# Changing a minibinder against an IrrE N-terminal-like domain

Our target is the IrrE N-terminal-like domain-containing protein from Bifidobacterium.

Target sequence: MQKGSRQTGSLSIDSTQHASAFGAANQAGSFHITGGCSLDSFLDRAGREHIRVIEQPLPNGLCGAWHEASRTIFLHDRLNQRQRRCTLCHELIHARHHDPGCGSQYGVRCERRCRRETALALISPVDYGMAETVYEGNTWMMAVELGVTIQVLEDYRQLLYDSGVCAQ

Starting binder: SRIEELLEKAKSYPEGSPERKEYIDQIIEEIRKNLGNPEAIYEFIRLLAENPDLIPLTFYPKSALQ

Co-folded model of the target and the binder:
Amino acid sequence: MQKGSRQTGSLSIDSTQHASAFGAANQAGSFHITGGCSLDSFLDRAGREHIRVIEQPLPNGLCGAWHEASRTIFLHDRLNQRQRRCTLCHELIHARHHDPGCGSQYGVRCERRCRRETALALISPVDYGMAETVYEGNTWMMAVELGVTIQVLEDYRQLLYDSGVCAQ
Amino acid sequence: SRIEELLEKAKSYPEGSPERKEYIDQIIEEIRKNLGNPEAIYEFIRLLAENPDLIPLTFYPKSALQ
């Protein structure tokens, strides 16, 4: 038995139950299911959706921004590959929802939804479970293995915690 | 600058007031007009990031990318 102390055998069933909580949004949008999740796939999606992507310096430690009125994504021009992949995915999700801005309670909800959907788009339950087993929960090593930033990995963990899939 | 003037005027009105909304709409138009000017966009994003209640943009901060 290659299992750790966790109940990994029930995850496929839990993934089905987990999917029912997210199924309507994921299936209706198809963003998380189709088109792939590589950086190149996201760039191709932006082009197909007539979304301008401008890479330039950004202030105040920002990695990206979405401007709904012009349908433009701004990406910081010095991101590493994991940062670019995660940031582009994040901004494309704002684009899909036509999110207007961050400055209100509505903006806070939009950002929280966007972070949740980004984590679900970039991390599969199977890949997460394998990475957790191999790296024994080491956050940095798992983020590198999954090709995401630490924040995206932590957002995914929060979703698992909130859904009751993992024992606390 | 035009952007700084619009920001100061928007801030001088209460949240939800029609005057603030009108200045926010003008801020949005200034962004659209300046998409081809990276230095203007840089400064505009800086000013808006420092005024979160006025943002016509969504932001993804670098601290989220550790």

None of these binders has been made or tested, so every structure and outcome we discuss is a prediction.

## Phenylalanine in place of Tyr60

We begin in the binder's strand, where Tyr60 makes backbone hydrogen bonds with the target's Cys63 and Gly64 and lies against its Thr87 and His90. With phenylalanine, predicted affinity decreases. The ring only grazes the target, and binder Leu57 and Leu65 lose hydrogen bonds too. Perhaps the hydroxyl helps seat the ring in these polar surroundings.

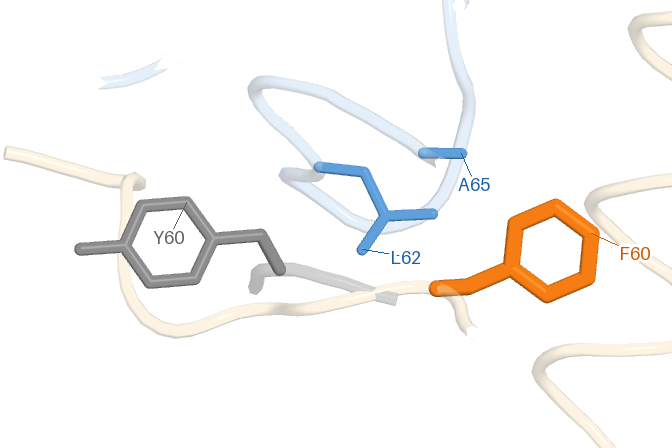
Phenylalanine (orange) in place of Tyr60 (gray, overlaid), with target Leu62 and Ala65 in blue. Only one of the repeated predictions is pictured each time, with dashes for its possible hydrogen bonds; the description keeps to bonds found in a majority of the models.

## Lysine in place of Tyr60

Now we trade that ring beside target His90 for a flexible, positive chain. This mutant is predicted to bind far worse. It has no reliable docked position, so we can only suspect that lysine fills the space poorly.

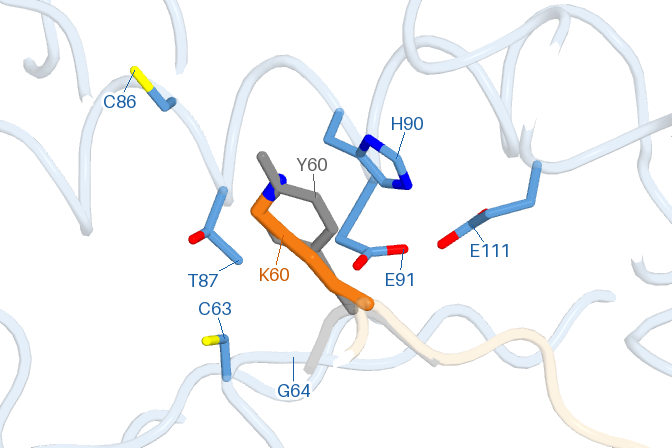
Lysine in place of Tyr60, with target Thr87, His90 and Glu91.

## Serine in place of Thr58

Binder Thr58 pairs its backbone with the target's Trp66 and touches its His94 and Gly101. The calculation strongly disfavors serine, and the binding mode becomes uncertain. Threonine's extra methyl may supply packing, and its branched shape suits a strand.

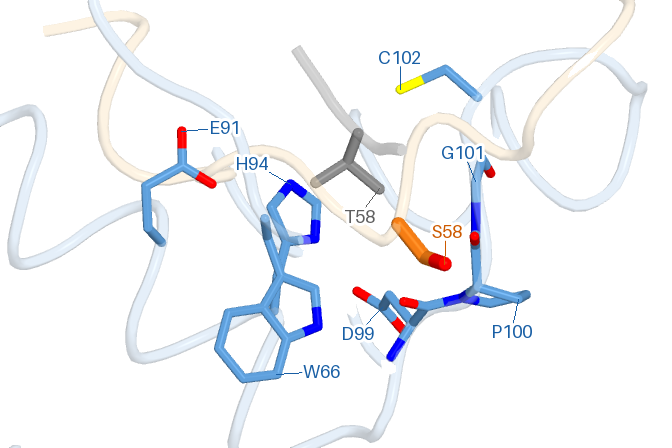
Serine in place of Thr58, overlaid on the template's pose, with target Trp66, His94 and Gly101.

## Isoleucine in place of Arg46

In the binder's third helix, Arg46 rests on target Pro59. Predicted affinity decreases sharply with isoleucine. No dependable complex emerges, and that modest contact hardly explains so large a loss.

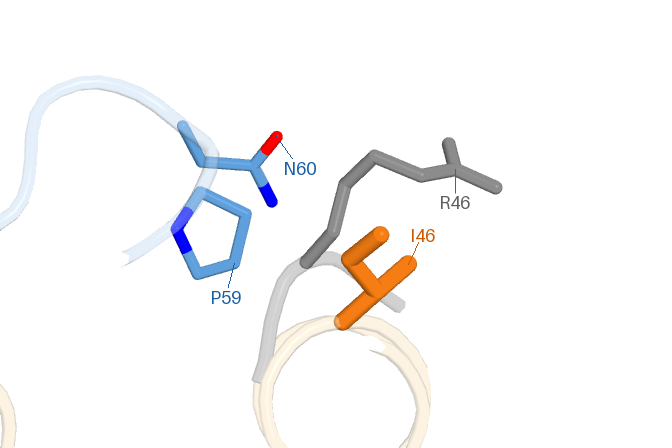
Isoleucine in place of Arg46, with target Pro59 and Asn60.

## Methionine in place of Tyr60

Back at Tyr60, against target Thr87 and His90, we try a flexible, nonpolar chain. It is predicted to bind more weakly. Methionine still reaches both, but the backbone bond to target Cys63 goes, and binder Gln66 releases target Ile150. Greasy bulk alone seems insufficient.

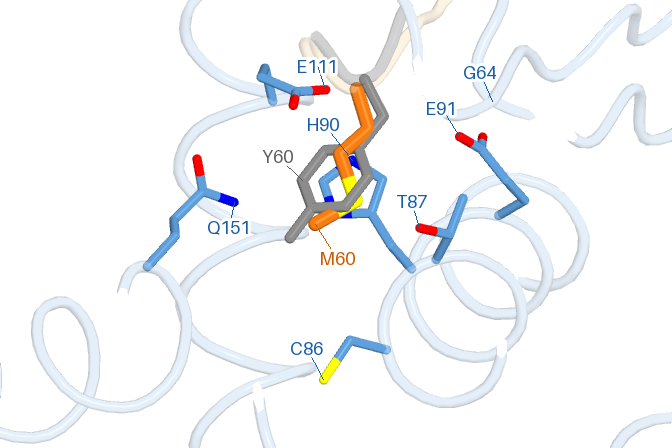
Methionine in place of Tyr60, with target Gly64, Thr87 and His90.

## Isoleucine in place of Leu57

Just before the strand, binder Leu57 touches the target's His67 and makes a backbone hydrogen bond with its Cys102. Isoleucine leaves predicted affinity about level. It keeps both, adding packing on target Ala65 and a backbone bond to Pro100, while binder Leu65 loses its bond to target Gln83. Either isomer apparently fits, and we keep the template.

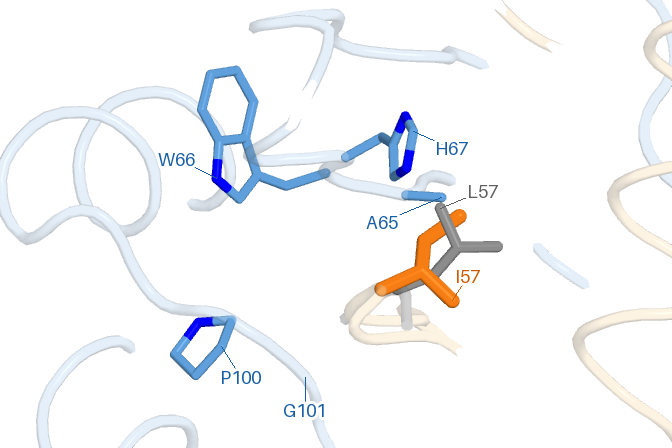
Isoleucine in place of Leu57, with target Ala65, His67 and Pro100.

## Glycine in place of Ile28

Ile28, in the binder's second helix, only brushes the target's His67 and Ala69. The glycine mutant is predicted to bind better and becomes our template. Glycine itself scarcely touches anything, but binder Arg32 now meets target Ser70, binder Leu35 meets Arg52, and binder Leu57 meets Phe74. Removing bulk may let these neighbors settle closer.

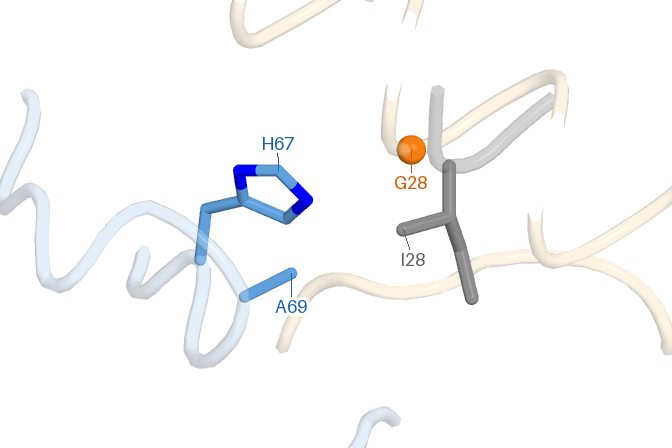
Glycine in place of Ile28, with target His67 and Ala69.

## Phenylalanine in place of Tyr60, with Gly28

In this template, Tyr60 keeps its earlier contacts and also hydrogen-bonds to target Gln151. Phenylalanine is predicted to bind much more weakly. We get no trustworthy arrangement, which fits a role for the missing hydroxyl.

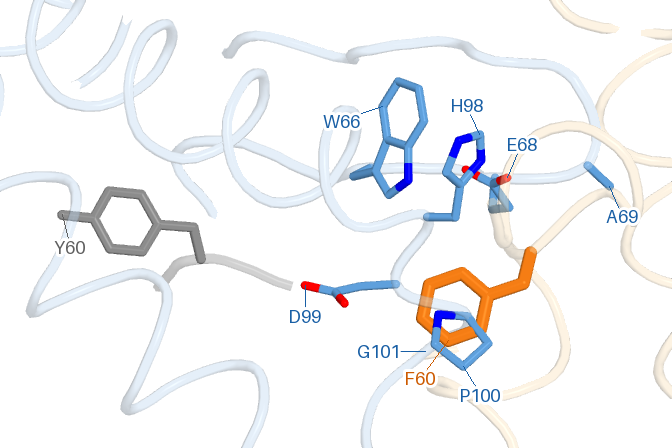
Phenylalanine in place of Tyr60, overlaid on the template's pose, with target Trp66, Glu68 and His98.

## Glutamate in place of Ala64

Ala64, in the binder's tail, touches target Gln151. With glutamate, predicted affinity hardly moves. The new side chain merely skims target Ile150, and binder Tyr60 stops packing on target Gly64. The charge probably stays in solvent, and the template stands.

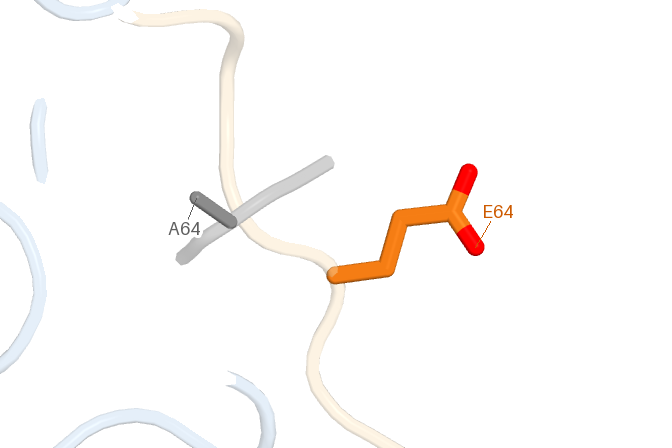
Glutamate in place of Ala64, overlaid, with no target residue near enough to draw.

## Glycine in place of Ala64

What if we remove the methyl that touches target Gln151? The calculation is essentially indifferent, so alanine stays. Glycine makes no lasting contact, and other contacts come and go, suggesting that little depends on this side chain.

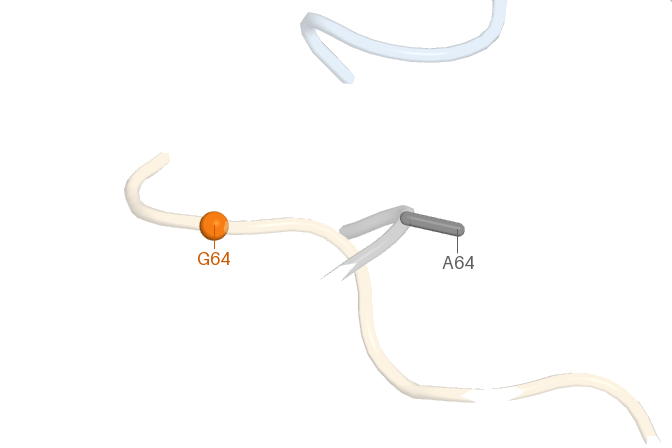
Glycine in place of Ala64, overlaid, with no target residue near enough to draw.

## Phenylalanine in place of Ile55

Binder Ile55 sits in a loop, barely reaching the target's Pro100, Gly101 and Cys102. Phenylalanine is disfavored by the calculation. It engages them no better, while binder Leu57 loses target Phe74 and binder Lys62 loses target His76. The extra bulk seems to buy nothing.

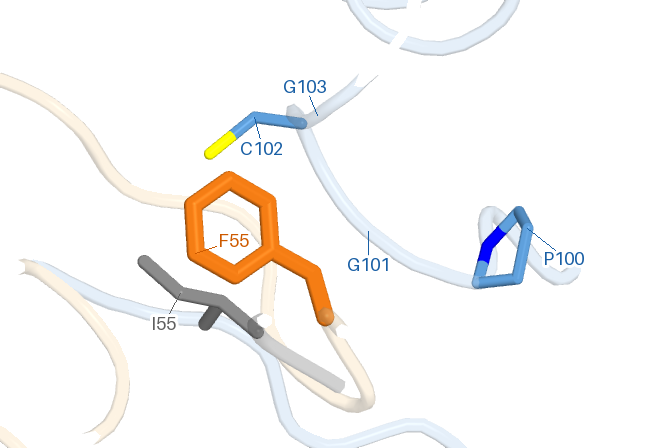
Phenylalanine in place of Ile55, with target Pro100 through Gly103.

## Histidine in place of Tyr42

On the binder's third helix, Tyr42 covers the target's Pro57, Leu58 and Pro59. Histidine is predicted to bind worse. It touches the same residues, but a smaller, more polar ring probably covers this nonpolar loop less well.

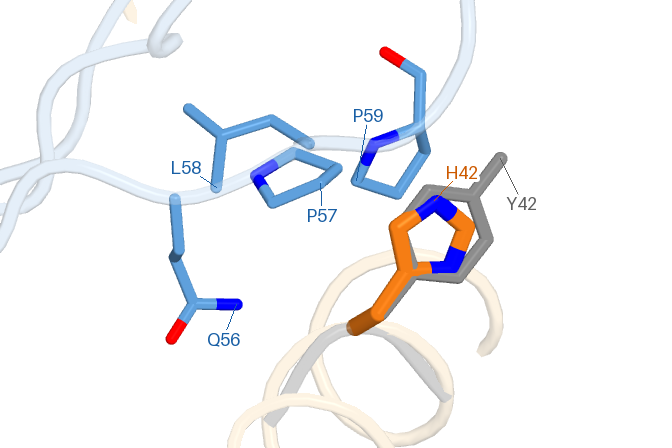
Histidine in place of Tyr42, with target Gln56 through Pro59.

## Leucine in place of Tyr42

Next we offer that same target loop a nonpolar chain instead of the tyrosine ring. Predicted affinity decreases. Again the partners are unchanged, so the preference may be for a broad aromatic face, which stacks well on proline.

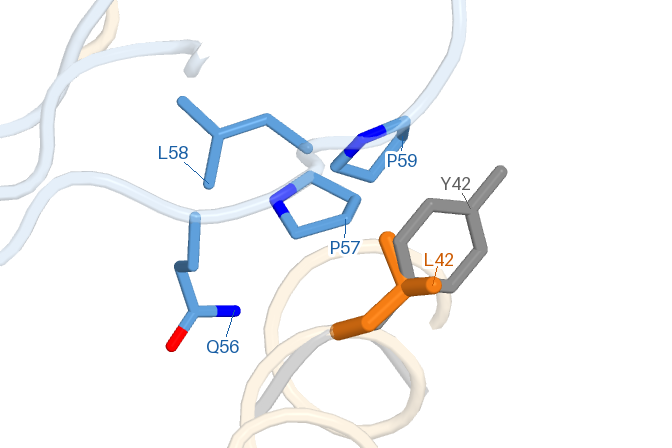
Leucine in place of Tyr42, with target Gln56 through Pro59.

## Leucine in place of Ile41

Next door, binder Ile41 contacts the target's Gln56 and Phe74. The leucine mutant is predicted to bind more weakly. It holds Phe74 but loses Gln56, so where the side chain branches appears to matter.

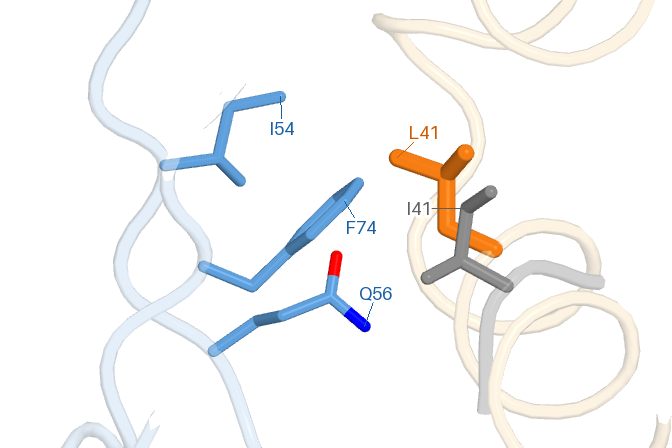
Leucine in place of Ile41, with target Ile54, Gln56 and Phe74.

## Histidine in place of Tyr60

We return to Tyr60, which packs on target Thr87 and His90 and bonds to Gln151. Histidine is predicted to bind about equally well, so tyrosine stays. The new ring preserves the backbone pairing and hydrogen-bonds to target His90, though the Thr87 and Gln151 contacts go. A ring with a polar group may be what this site needs.

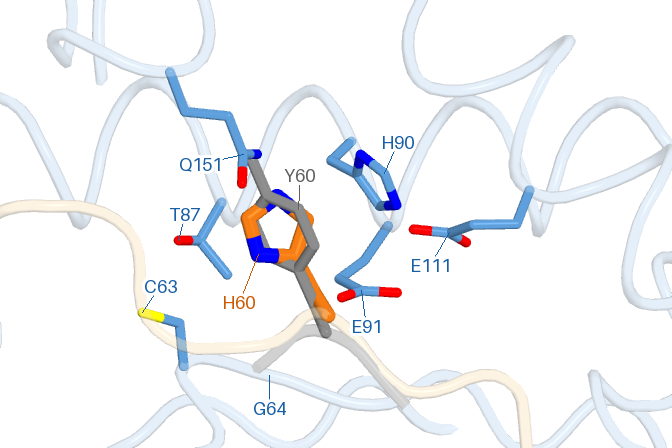
Histidine in place of Tyr60, with target Thr87, His90 and Gln151.

## Threonine in place of Ile55

Here we make Ile55, on the fringe of the target's Pro100 to Cys102 loop, smaller and more polar. Predicted affinity increases, and this mutant becomes the template. Threonine packs on target Cys102, plausibly because it can tuck closer. The contacts lost with phenylalanine are lost here too, so they cannot by themselves explain either result.

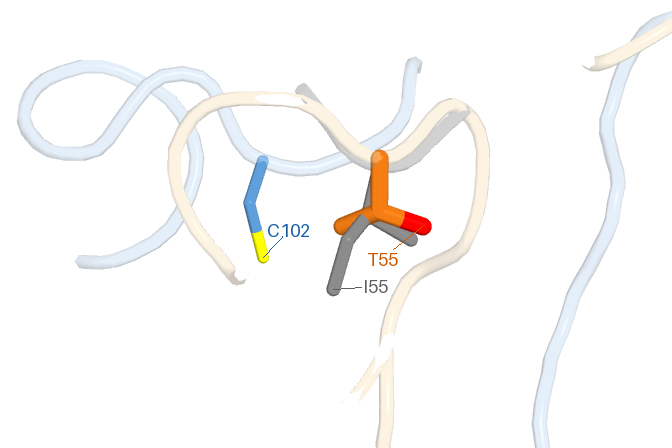
Threonine in place of Ile55, with target Cys102.

## Glutamate in place of Lys62

Binder Lys62 lies against target Gly61, and their backbones share a hydrogen bond. Reversing the charge leaves predicted affinity practically unchanged, and we keep lysine. Glutamate retains both interactions, as we might expect when the backbone does the work.

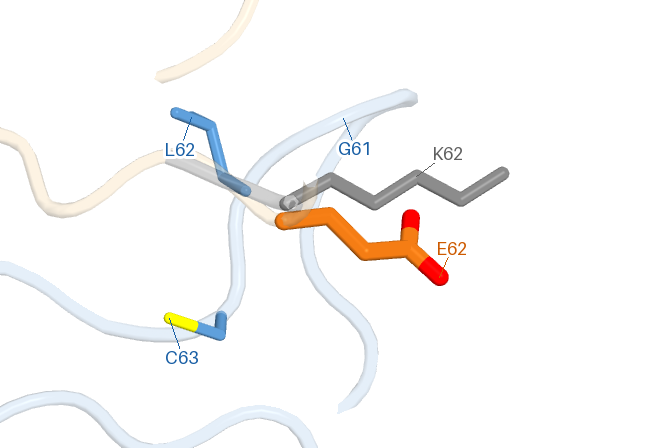
Glutamate in place of Lys62, with target Gly61, Leu62 and Cys63.

## Phenylalanine in place of Tyr60, with Gly28 and Thr55

Tyr60 now packs on target Gln151 as well as bonding to it, alongside its other contacts. Phenylalanine is heavily disfavored by the calculation. The complex has no convincing geometry, again suggesting that this ring needs a polar group.

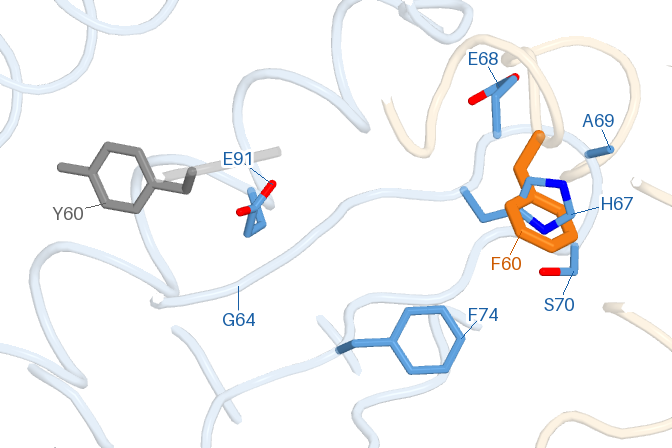
Phenylalanine in place of Tyr60, overlaid on the template's pose, with target Gly64, His67 and Phe74.

## What this target wants

Our best design carries glycine in place of Ile28 and threonine in place of Ile55. It is predicted to bind far better than the starting binder, with a confidently modelled interface.

Final binder: SRIEELLEKAKSYPEGSPERKEYIDQIGEEIRKNLGNPEAIYEFIRLLAENPDLTPLTFYPKSALQ

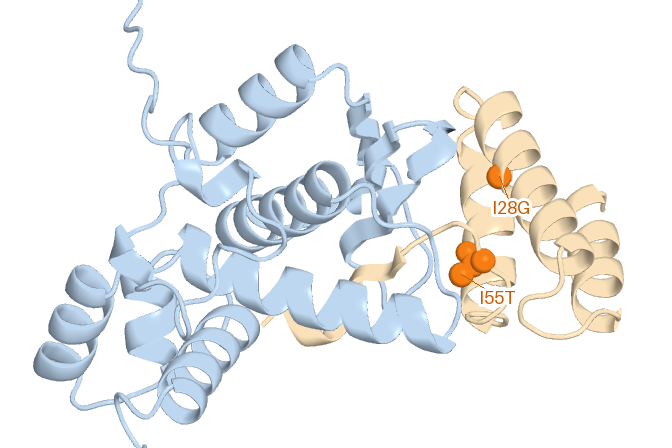
The final complex, with the target pale blue, the binder pale orange and the changed side chains as orange spheres.

The predictions favor a binder whose residues 57 to 62 hydrogen-bond to the target's backbone at Cys102, Trp66, Gly64, Cys63 and Gly61. Along that stretch, they prefer threonine to serine at binder position 58. At 60 they want a ring that can hydrogen-bond, tyrosine or histidine, and disfavor phenylalanine, methionine and lysine.

The binder's helices supply the other main patch. There the predictions favor tyrosine at 42 over the target's prolines, isoleucine at 41 against its Gln56 and Phe74, and arginine over isoleucine at 46. Binder Ile31, Leu35 and Ile45 also cover target Phe74, though we have not varied them.

At the margins, the calculation prefers less bulk: glycine at binder position 28, and threonine at 55, where phenylalanine is best avoided. Positions 57, 62 and 64 tolerate the changes we tried, with no clear predicted gain.